The target is a glutaredoxin domain-containing protein from Actinomycetota, and the sequence used here may be just one domain of it. The binder is an antibody Fv.

Target sequence: MSEVIFYGADWCSDCRRSKAQLNELGVKYELRDVEKEPEFAIQSELVAGRKNIPVILFEDGKFLVEPSNIQLADALRERGLIA

Starting Fv: VH: EVQLQESGPSLVKPSQTLSLTCSVTGDSVTNNHWSWIRKFPGNKLEYMGYISSEGITLYHPSLKSRISITRDTSKNQYYLQLNSVTTEDTATYYCASATGSVWGAGTTVTVSS VL: DIVLTQSPATLSVTPGDSVSLSCRASQSVSPLLHWYQQKSHESPRLLIKYASTRVSGIPSRFSGSGSGTDFTLSINSVETEDFGMYFCQQTYSFPYTFGGGTKLEIK

Predicted structure:
């Protein structure tokens, strides 16, 4: 069970960058690969209202689309997922 | 403003095919993901499946052998086809946006001899 | 399939009371849990999406909370227009499923 759902694809450089950040910070996330599972592409678009990836969805239902490392860290800190 | 309206028969005989139409206004049928949902007697809701903006379909496993969801972009409509119906398919059928933010008014279909 | 169990089945209240409706999932669905209202002779109306996000136009007396397997819809100071059926829905894993509903009725 993870507190973060990550919609993304391996070809996406922003996805690779944000995954690396989550891994370095020790944050657990559920990866939902939008290329391997078309349902996840649809879910990602429904969450964000647009097709851009990555979409990072938190347990409170808030989300980020293509965040910078600073934006992602701030969102994680706000939720107590990092110090 | 997006609006959805179901149309089709109110009575279908067992073993026949149930065919329903959802007319979409205020948006193109290709600009969203659209679903069919039904409500059985006794207030049980079932998510039957959807068709994506790109035409990809996903169906409830229990219905997969009998269900088809299609669309017609020129008419701005999408459709439900349910083959080999039984009395257990008696329900109110709704079309809805995949987010659940917009629903049609629903159409009650009775399956009976 | 993910089973959503709503309790209580019926909740009888007087306008002005505050109430909580429970939805328990057979596995974690967080945060892909949504709440609908359905009044007699109407189609369902989405109230809360993604556990706690109130849909635009929904009165602030409605709020959603919870995570994992346990979710709550709260209605502060029930109004007469609030009576009807309430359903939770998960969209975490297909097939998407609904709870059996809670009927909110006037005492």
């Amino acid at each position: 069970m993870s507190e973060v759902i990550f919609y993304g694809a391996d070809w996406c450089s922003d996805c690779r960058r944000s995954k690396a950040q989550l891994n370095e910070l020790g944050v657990k996330y559920e990866l939902r690969d939008v290329e391997k599972e078309p349902e996840f592409a649809i879910q990602s678009e429904l969450v964000a209202g647009r097709k851009n990836i990555p979409v990072i969805l938190f347990e409170d239902g808030k989300f980020l689309v293509e965040p910078s490392n600073i934006q992602l860290a701030d969102a994680l800190r706000e939720r107590g997922l990092i110090a | 403003e997006v609006q959805l309206q179901e149309s089709g028969p109110s009575l279908v005989k067992p073993s026949q095919t149930l065919s329903l139409t959802c007319s979409v206004t205020g948006d193109s049928v290709t600009n969203n993901h659209w679903s069919w949902i039904r409500k059985f007697p006794g207030n049980k809701l079932e998510y039957m499946g959807y068709i994506s903006s790109e035409g990809i379909t996903l169906y409830h496993p229990s219905l997969k052998s009998r269900i088809s969801i299609t669309r017609d972009t020129s008419k701005n409509q999408y459709y439900l086809q349910l083959n080999s119906v039984t009395t257990e398919d008696t329900a109110t059928y709704y079309c809805a946006s995949a987010t659940g933010s917009v629903w049609g008014a629903g159409t009650t279909v009775t399956v009976s001899s | 399939d993910i089973v959503l169990t709503q309790s209580p089945a019926t909740l009888s209240v007087t306008p002005g009371d505050s109430v909580s409706l429970s939805c328990r999932a057979s596995q974690s669905v967080s945060p892909l849990l949504h709440w609908y209202q359905q009044k007699s002779h109407e189609s369902p109306r989405l109230l809360i999406k993604y556990a706690s996000t109130r849909v635009s136009g929904i009165p602030s007396r409605f709020s959603g909370s919870g995570s994992g397997t346990d979710f709550t819809l709260s209605i502060n100071s029930v109004e007469t227009e609030d009576f009807g059926m309430y359903f939770c829905q998960q969209t975490y894993s297909f097939p998407y499923t609904f709870g059996g509903g809670t009927k909110l009725e006037i005492k």

The site centres on a helical stretch of the target from P38 to V47. Beside it lie strand residues, including I5, E30, R32, L57 and G61, and loop residues K51, E59 and D60. Target residues carry no prefix, while H: and L: mark the antibody's heavy and light chains, each numbered sequentially rather than by an antibody scheme.

Every structure and binding outcome below is computed, not measured. Each variant is built on the working design, the best one so far, and compared with it.

## Variant 1: L:T91V

Taken alone, L:T91V is predicted to bind more tightly than the starting design. In CDR-L3, the threonine makes a backbone hydrogen bond to Q43, whereas valine only grazes that residue, and H:A98 also eases away from L46. Valine keeps threonine's branched shape but swaps its hydroxyl for a methyl, which may suit the local environment, though the contacts do not explain the gain. This variant becomes the working design.

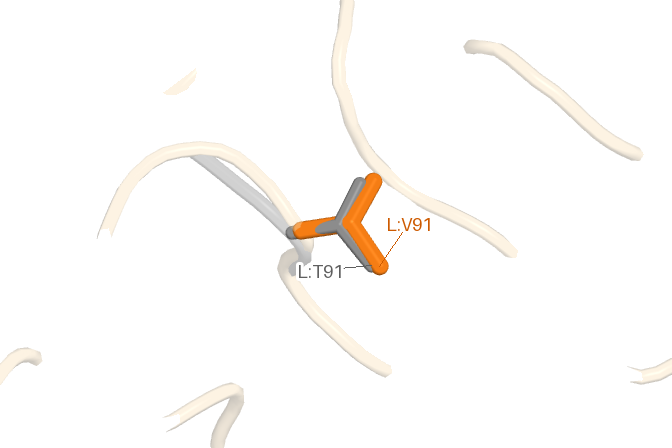
L:T91V, with no target residue near enough to draw; close-ups show old side chains in gray, new ones in orange and target residues in blue. Here and below, any dashes link polar atoms that lie close in one sampled model; some don't hold up in repeat predictions, and the text doesn't count them.

## Variant 2: H:A98I+L:L32A+L:V91Y

When this combination is examined, the result is a large loss in predicted binding. H:I98 in CDR-H3 rests against L46, and L:Y91 reaches both Q43 and L46. In CDR-L1, however, alanine gives up the hold that L:L32 has on I5 and L57. Losing that hydrophobic patch, or crowding larger side chains around L46, could outweigh the added contacts. The substitutions are discarded.

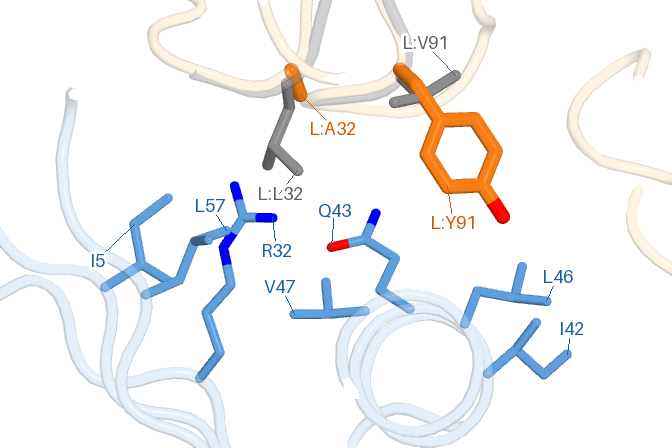
L:L32A and L:V91Y, with target I5, Q43, L46 and L57.

## Variant 3: H:A98G+L:S30F+L:S93K

This variant is predicted to lower affinity. In CDR-L1, L:S30 hydrogen-bonds to the backbone of E59, and phenylalanine trades that bond for a broad contact with E3, V4, I5 and E59. The other two positions stay marginal, H:G98 near L46 and L:K93 near E39. Covering more surface may not repay a lost polar bond, although glycine could also loosen CDR-H3. None of the three is kept.

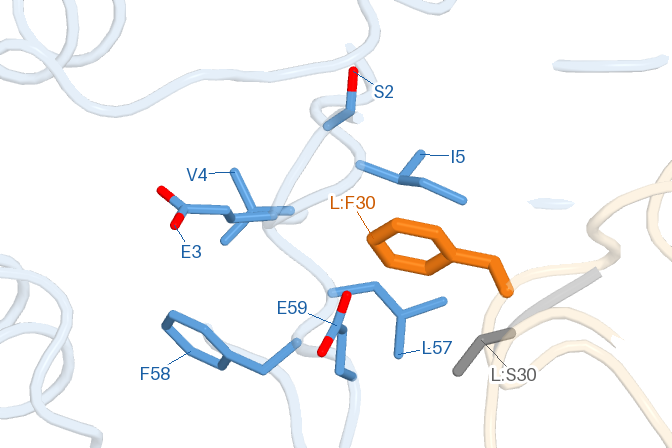
L:S30F, with target E3, V4, I5 and E59.

## Variant 4: L:Y50F

Here L:Y50F is examined, and modelled binding is diminished. Both rings lie against V47 from CDR-L2, and H:A98 even regains its contact with L46. The only chemical difference is the hydroxyl, so it probably contributes something, although the working design shows no hydrogen bond from it to the target. Tyrosine stays.

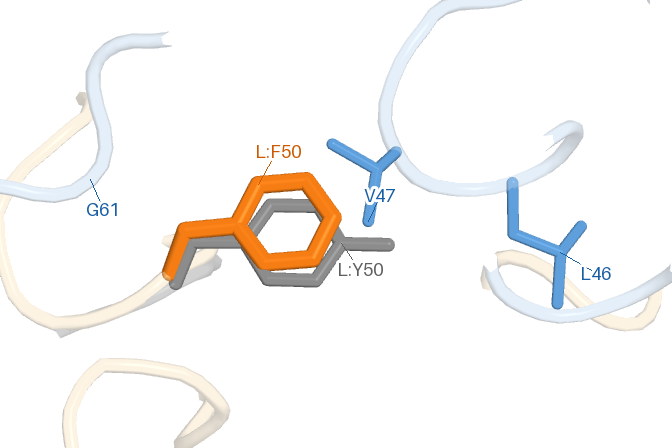
L:Y50F, with target L46, V47 and G61.

## Variant 5: L:S28L

Benchmarked against the working design, L:S28L ranks about equally for predicted binding. Serine and leucine at this CDR-L1 position both touch M1. Elsewhere, L:S30 gains a hydrogen bond to E59 while L:S67 loses contact with it. Chain ends are often mobile and exposed, which may be why a greasier partner for M1 earns nothing. The working design is unchanged.

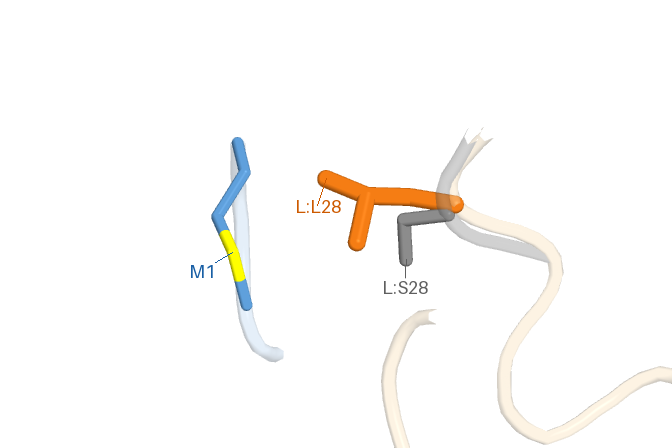
L:S28L beside target M1.

## Variant 6: H:Y50F+L:Y92D+L:Y96K

Taken as a whole, this variant is expected to bind less tightly. H:F50 in CDR-H2 preserves the contact with I42, but CDR-L3 changes considerably. L:Y92 lies across M1, E30 and R32, hydrogen-bonding to E30 and making backbone hydrogen bonds with R32 and Q43. Aspartate offers a salt bridge to R32 and retains only the Q43 bond. L:K96 abandons the tyrosine's hydrogen bonds to E39 and Q43 and merely brushes L46.

One charge pair seems a poor substitute for this network, even with L:Y50 now bonding to the L46 backbone. The variant is set aside.

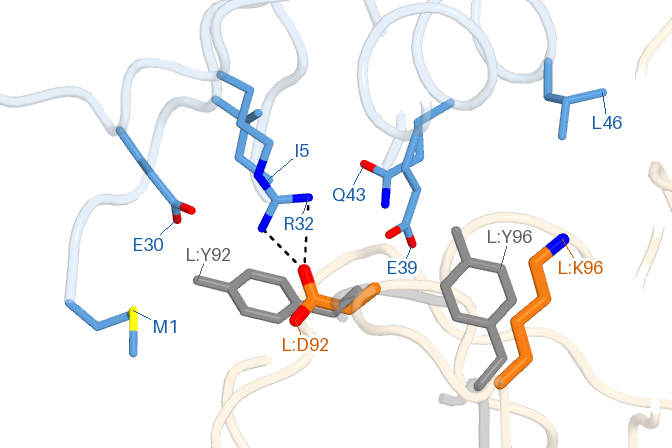
L:Y92D and L:Y96K, with target E30, R32, E39 and Q43.

## Variant 7: H:S52E

For H:S52E, the computed result is near parity with the working design. Glutamate in CDR-H2 leans on I42 as serine does, while H:Y50 loses its contact there. The new charge finds no partner, so the position appears to tolerate a longer side chain without profiting from it. Serine is retained.

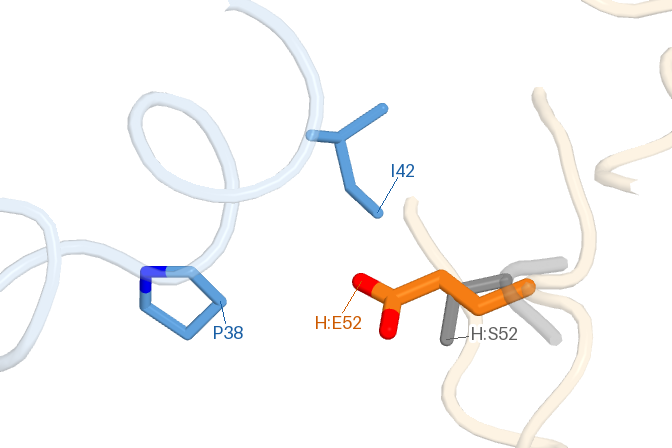
H:S52E, with target P38 and I42.

## Variant 8: H:L58V+L:Y50A+L:Y96H

This variant is predicted to lower affinity sharply. Valine in CDR-H2 falls short of E39, which H:L58 touches. L:A50 leaves V47 and only skims D60 and G61, and L:H96 fails to reproduce the hydrogen bonds to E39 and Q43. All three side chains shrink and withdraw from the target helix, a plausible cause that cannot be divided among them. None is carried forward.

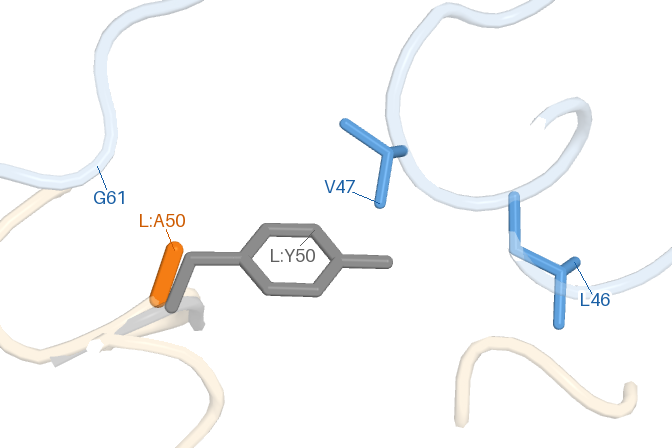
L:Y50A, with target L46, V47 and G61.

## Variant 9: H:L58R+H:G100F+L:P31V

With these substitutions, modelled binding is diminished. H:R58 forms a salt bridge with E39, while position H:100 in CDR-H3 stays clear of the target as either residue. In CDR-L1, L:P31 sits against L57, E59 and G61, and valine loses G61. Replacing a proline and a glycine can alter loop shape, which may cost more than the salt bridge returns. The working design stands.

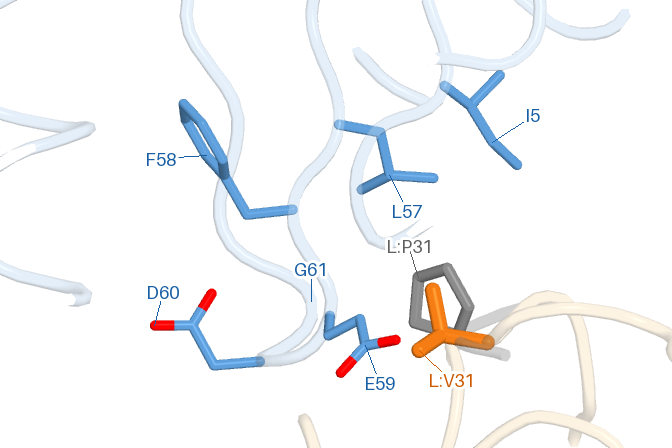
L:P31V, with target L57, E59 and G61.

## Variant 10: H:T99D

Set against the working design, H:T99D ranks about the same for predicted binding. Threonine in CDR-H3 rests on L46, whereas aspartate hardly reaches it. Since this contact fades without evident cost, it probably carries little of the interface. The substitution is not adopted.

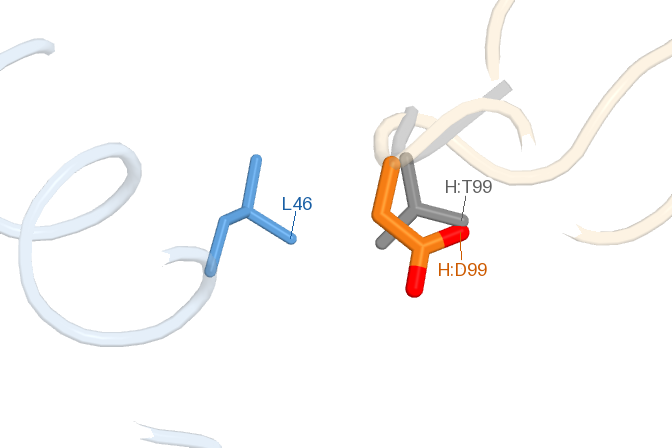
H:T99D beside target L46.

## Variant 11: H:S53D+L:S28T+L:Y50S

Taken together, these substitutions are expected to weaken binding. H:D53 in CDR-H2 gains a salt bridge to K51 but also approaches the similarly charged E45, so attraction and repulsion may offset each other. L:T28 still touches M1. L:S50 loses V47, suggesting that a hydroxyl without the ring is insufficient. In CDR-L3, L:Y92 no longer lies against E30 and L:Y96 loses its bond to E39. The variant is dropped.

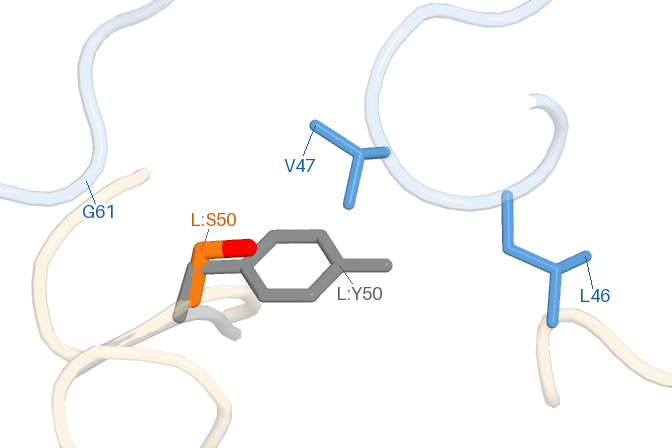
L:Y50S, with target L46, V47 and G61.

## Variant 12: L:Y50P

When L:Y50P is examined, the result is a loss in predicted binding. Proline lets go of V47 and makes only glancing contact with D60 and G61. L:Y96 again loses its hydrogen bond to E39, while L:Y92 picks up I5. Read alongside L:Y50F, this suggests that the position needs the whole tyrosine, both its reach and its polar tip, though proline may also strain the loop. Tyrosine remains.

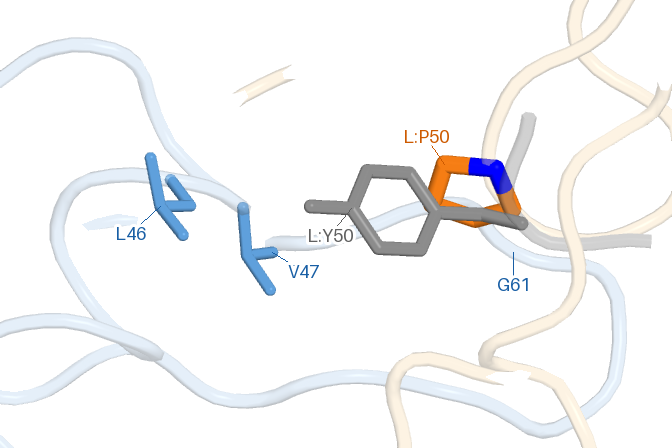
L:Y50P, with target L46, V47 and G61.

## Variant 13: H:T99V+L:T53S+L:Y92R

This variant is predicted to be strongly affinity-lowering. H:V99 loosens the contact with L46, and L:S53 in CDR-L2 loses a faint one with K62. L:R92 touches M1 and I5 and forms a salt bridge to E30, but it brings a positive charge next to R32 and loses the backbone bond to Q43. A neutral tyrosine can lie across the oppositely charged E30 and R32 without repelling either, which makes its removal the likeliest culprit. All three are discarded.

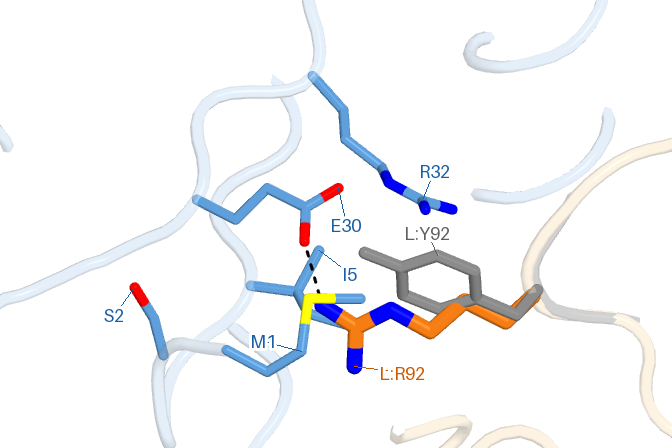
L:Y92R, with target M1, I5, E30 and R32.

## Variant 14: H:S52N+L:P31N+L:Y50T

Here modelled binding is greatly diminished. The prediction cannot place the antibody reliably on the target, so the new contacts are unknown. The original residues meet I42 (H:S52), the L57, E59 and G61 patch (L:P31), and V47 (L:Y50). Disturbing three loops at once may leave too little to anchor the complex. The working design is kept.

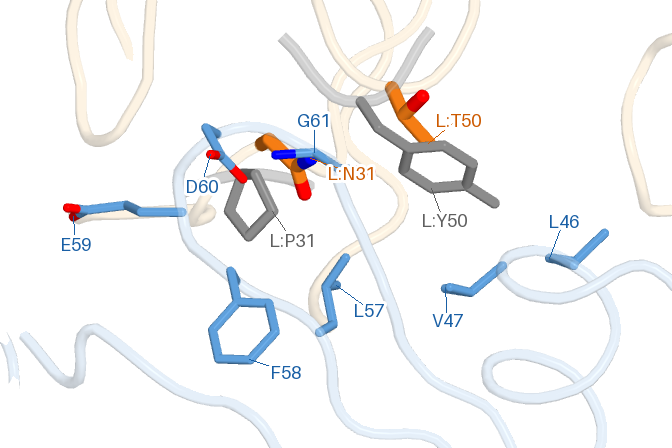
L:P31N and L:Y50T, with target V47, L57, E59 and G61.

## Variant 15: H:T99S+H:S101R+L:S93R

Benchmarked against the working design, this variant ranks higher for predicted binding. H:S99 touches L46 more lightly than threonine, H:R101 in CDR-H3 makes no lasting target contact, and L:R93 in CDR-L3 only grazes E39, as serine does. Elsewhere, the backbone bond between L:V91 and Q43 returns, and L:S67 leaves E59.

The substituted residues' contacts do not explain the gain. The arginines might complement this acidic surface at longer range, but no variant isolates them, and lysine at L:93 is part of a variant predicted to bind less well. All three substitutions enter the working design.

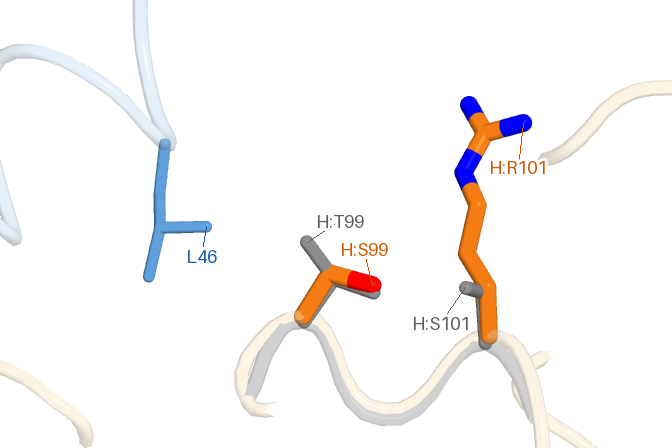
H:T99S and H:S101R, with target L46.

## Variant 16: L:P31R+L:Y92N+L:Y96D

Taken as a whole, this variant is expected to bind far less tightly. L:R31 hydrogen-bonds to the E59 backbone and lies along D60 and G61, but gives up L57. L:N92 bonds to R32 and Q43 while losing E30, and L:D96 disengages from E39 and Q43. Although L:R93 gains a salt bridge to E30, H:I56 leaves P38, L:S52 loses its bond to the D60 backbone, and L:F94 loses its backbone bond to E39. Removing these ring-shaped side chains appears to unsettle the wider interface, so the variant is set aside.

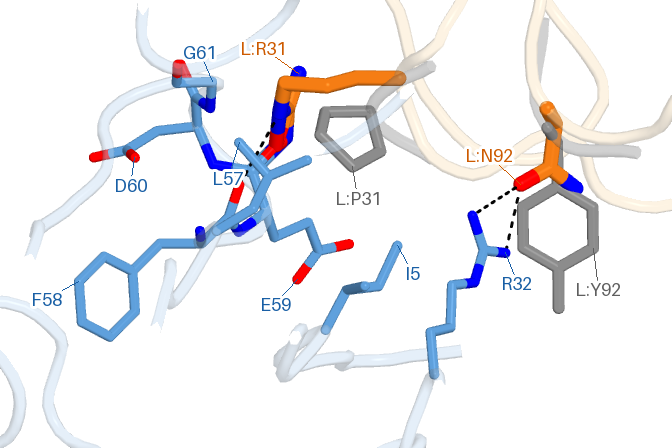
L:P31R and L:Y92N, with target R32, L57, E59 and G61.

## Variant 17: H:L58F

For H:L58F, computed binding is roughly level with the working design. Phenylalanine extends leucine's contact with E39 to P38 and I42, and H:Y50 and L:Y50 gain hydrogen bonds to E39 and the L46 backbone, respectively. In exchange, H:I56 loses P38, and the backbone bonds of L:V91 and L:F94 disappear. The larger ring seems to redistribute contacts with no net benefit, and leucine stays.

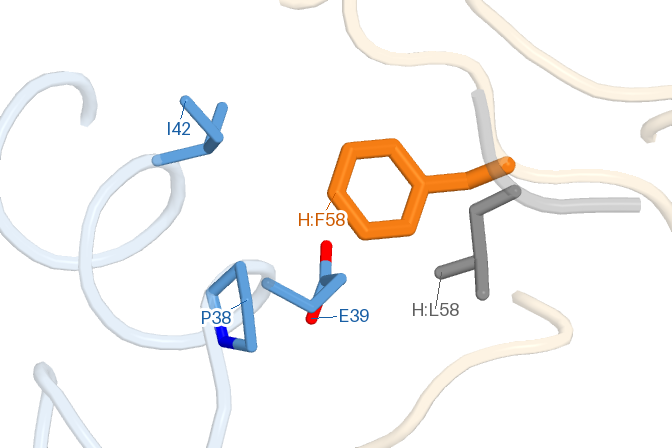
H:L58F, with target P38, E39 and I42.

## Variant 18: L:L32F+L:Y92R+L:F94N

This variant is predicted to lower affinity. L:F32 adds I5 and R32 to leucine's contact with L57. L:R92 again pairs with E30 at the price of sitting near R32, and it loses the tyrosine's backbone bonds. L:N94 no longer bonds to E39, while H:L58 and L:V91 lose their links to E39 and Q43. Better coverage of the strands probably cannot make up for a disrupted CDR-L3. None of the substitutions is kept.

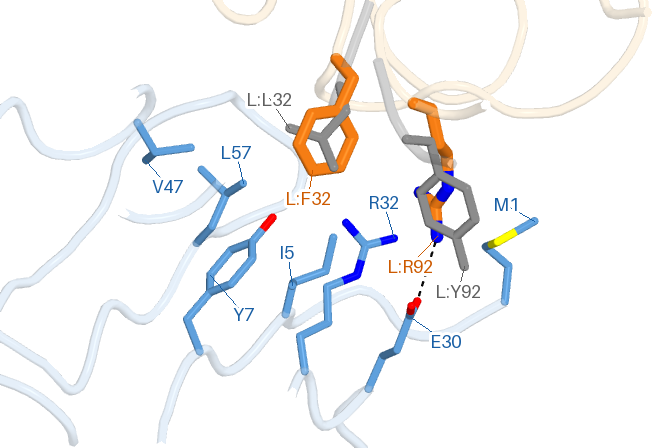
L:Y92R and L:L32F, with target I5, E30, R32 and L57.

## The resulting design

The best design overall is variant 15, carrying L:T91V+H:T99S+H:S101R+L:S93R. It is predicted to bind far better than the starting Fv, and its interface is modelled with confidence.

Final Fv: VH: EVQLQESGPSLVKPSQTLSLTCSVTGDSVTNNHWSWIRKFPGNKLEYMGYISSEGITLYHPSLKSRISITRDTSKNQYYLQLNSVTTEDTATYYCASASGRVWGAGTTVTVSS VL: DIVLTQSPATLSVTPGDSVSLSCRASQSVSPLLHWYQQKSHESPRLLIKYASTRVSGIPSRFSGSGSGTDFTLSINSVETEDFGMYFCQQVYRFPYTFGGGTKLEIK

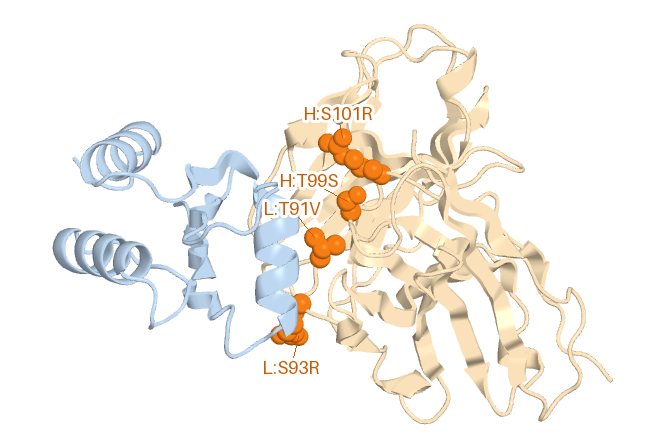
The whole final complex, with the target in pale blue, the binder in pale orange and side chains that differ from the start as orange spheres.

## What this target wants from a binder

The predictions favor keeping tyrosine at L:50 against V47, at L:92 across E30 and R32, and at L:96 for hydrogen bonds to E39 and Q43. The evidence is most direct for L:Y50, because the other two are only replaced in combinations. With the same caution, the predictions favor proline at L:31 and leucine at L:32 over the patch around L57.

On the heavy chain, H:H33 meets I42, E45 and L46, and H:E54 pairs with K51, though neither is varied. H:Y50 and H:S52 cover I42, and H:58 accepts leucine or phenylalanine beside E39. Positions L:28, H:52 and H:99 each tolerate a quite different side chain.

The predicted gains come from positions with little side-chain contact: a compact valine at L:91, and serine at H:99 together with arginines at H:101 and L:93. The models argue against shrinking the tyrosines, trading them for charges, or placing a charge beside the mixed pairs E30 and R32 or E45 and K51. They also give no reason to add bulk simply to touch more of the target.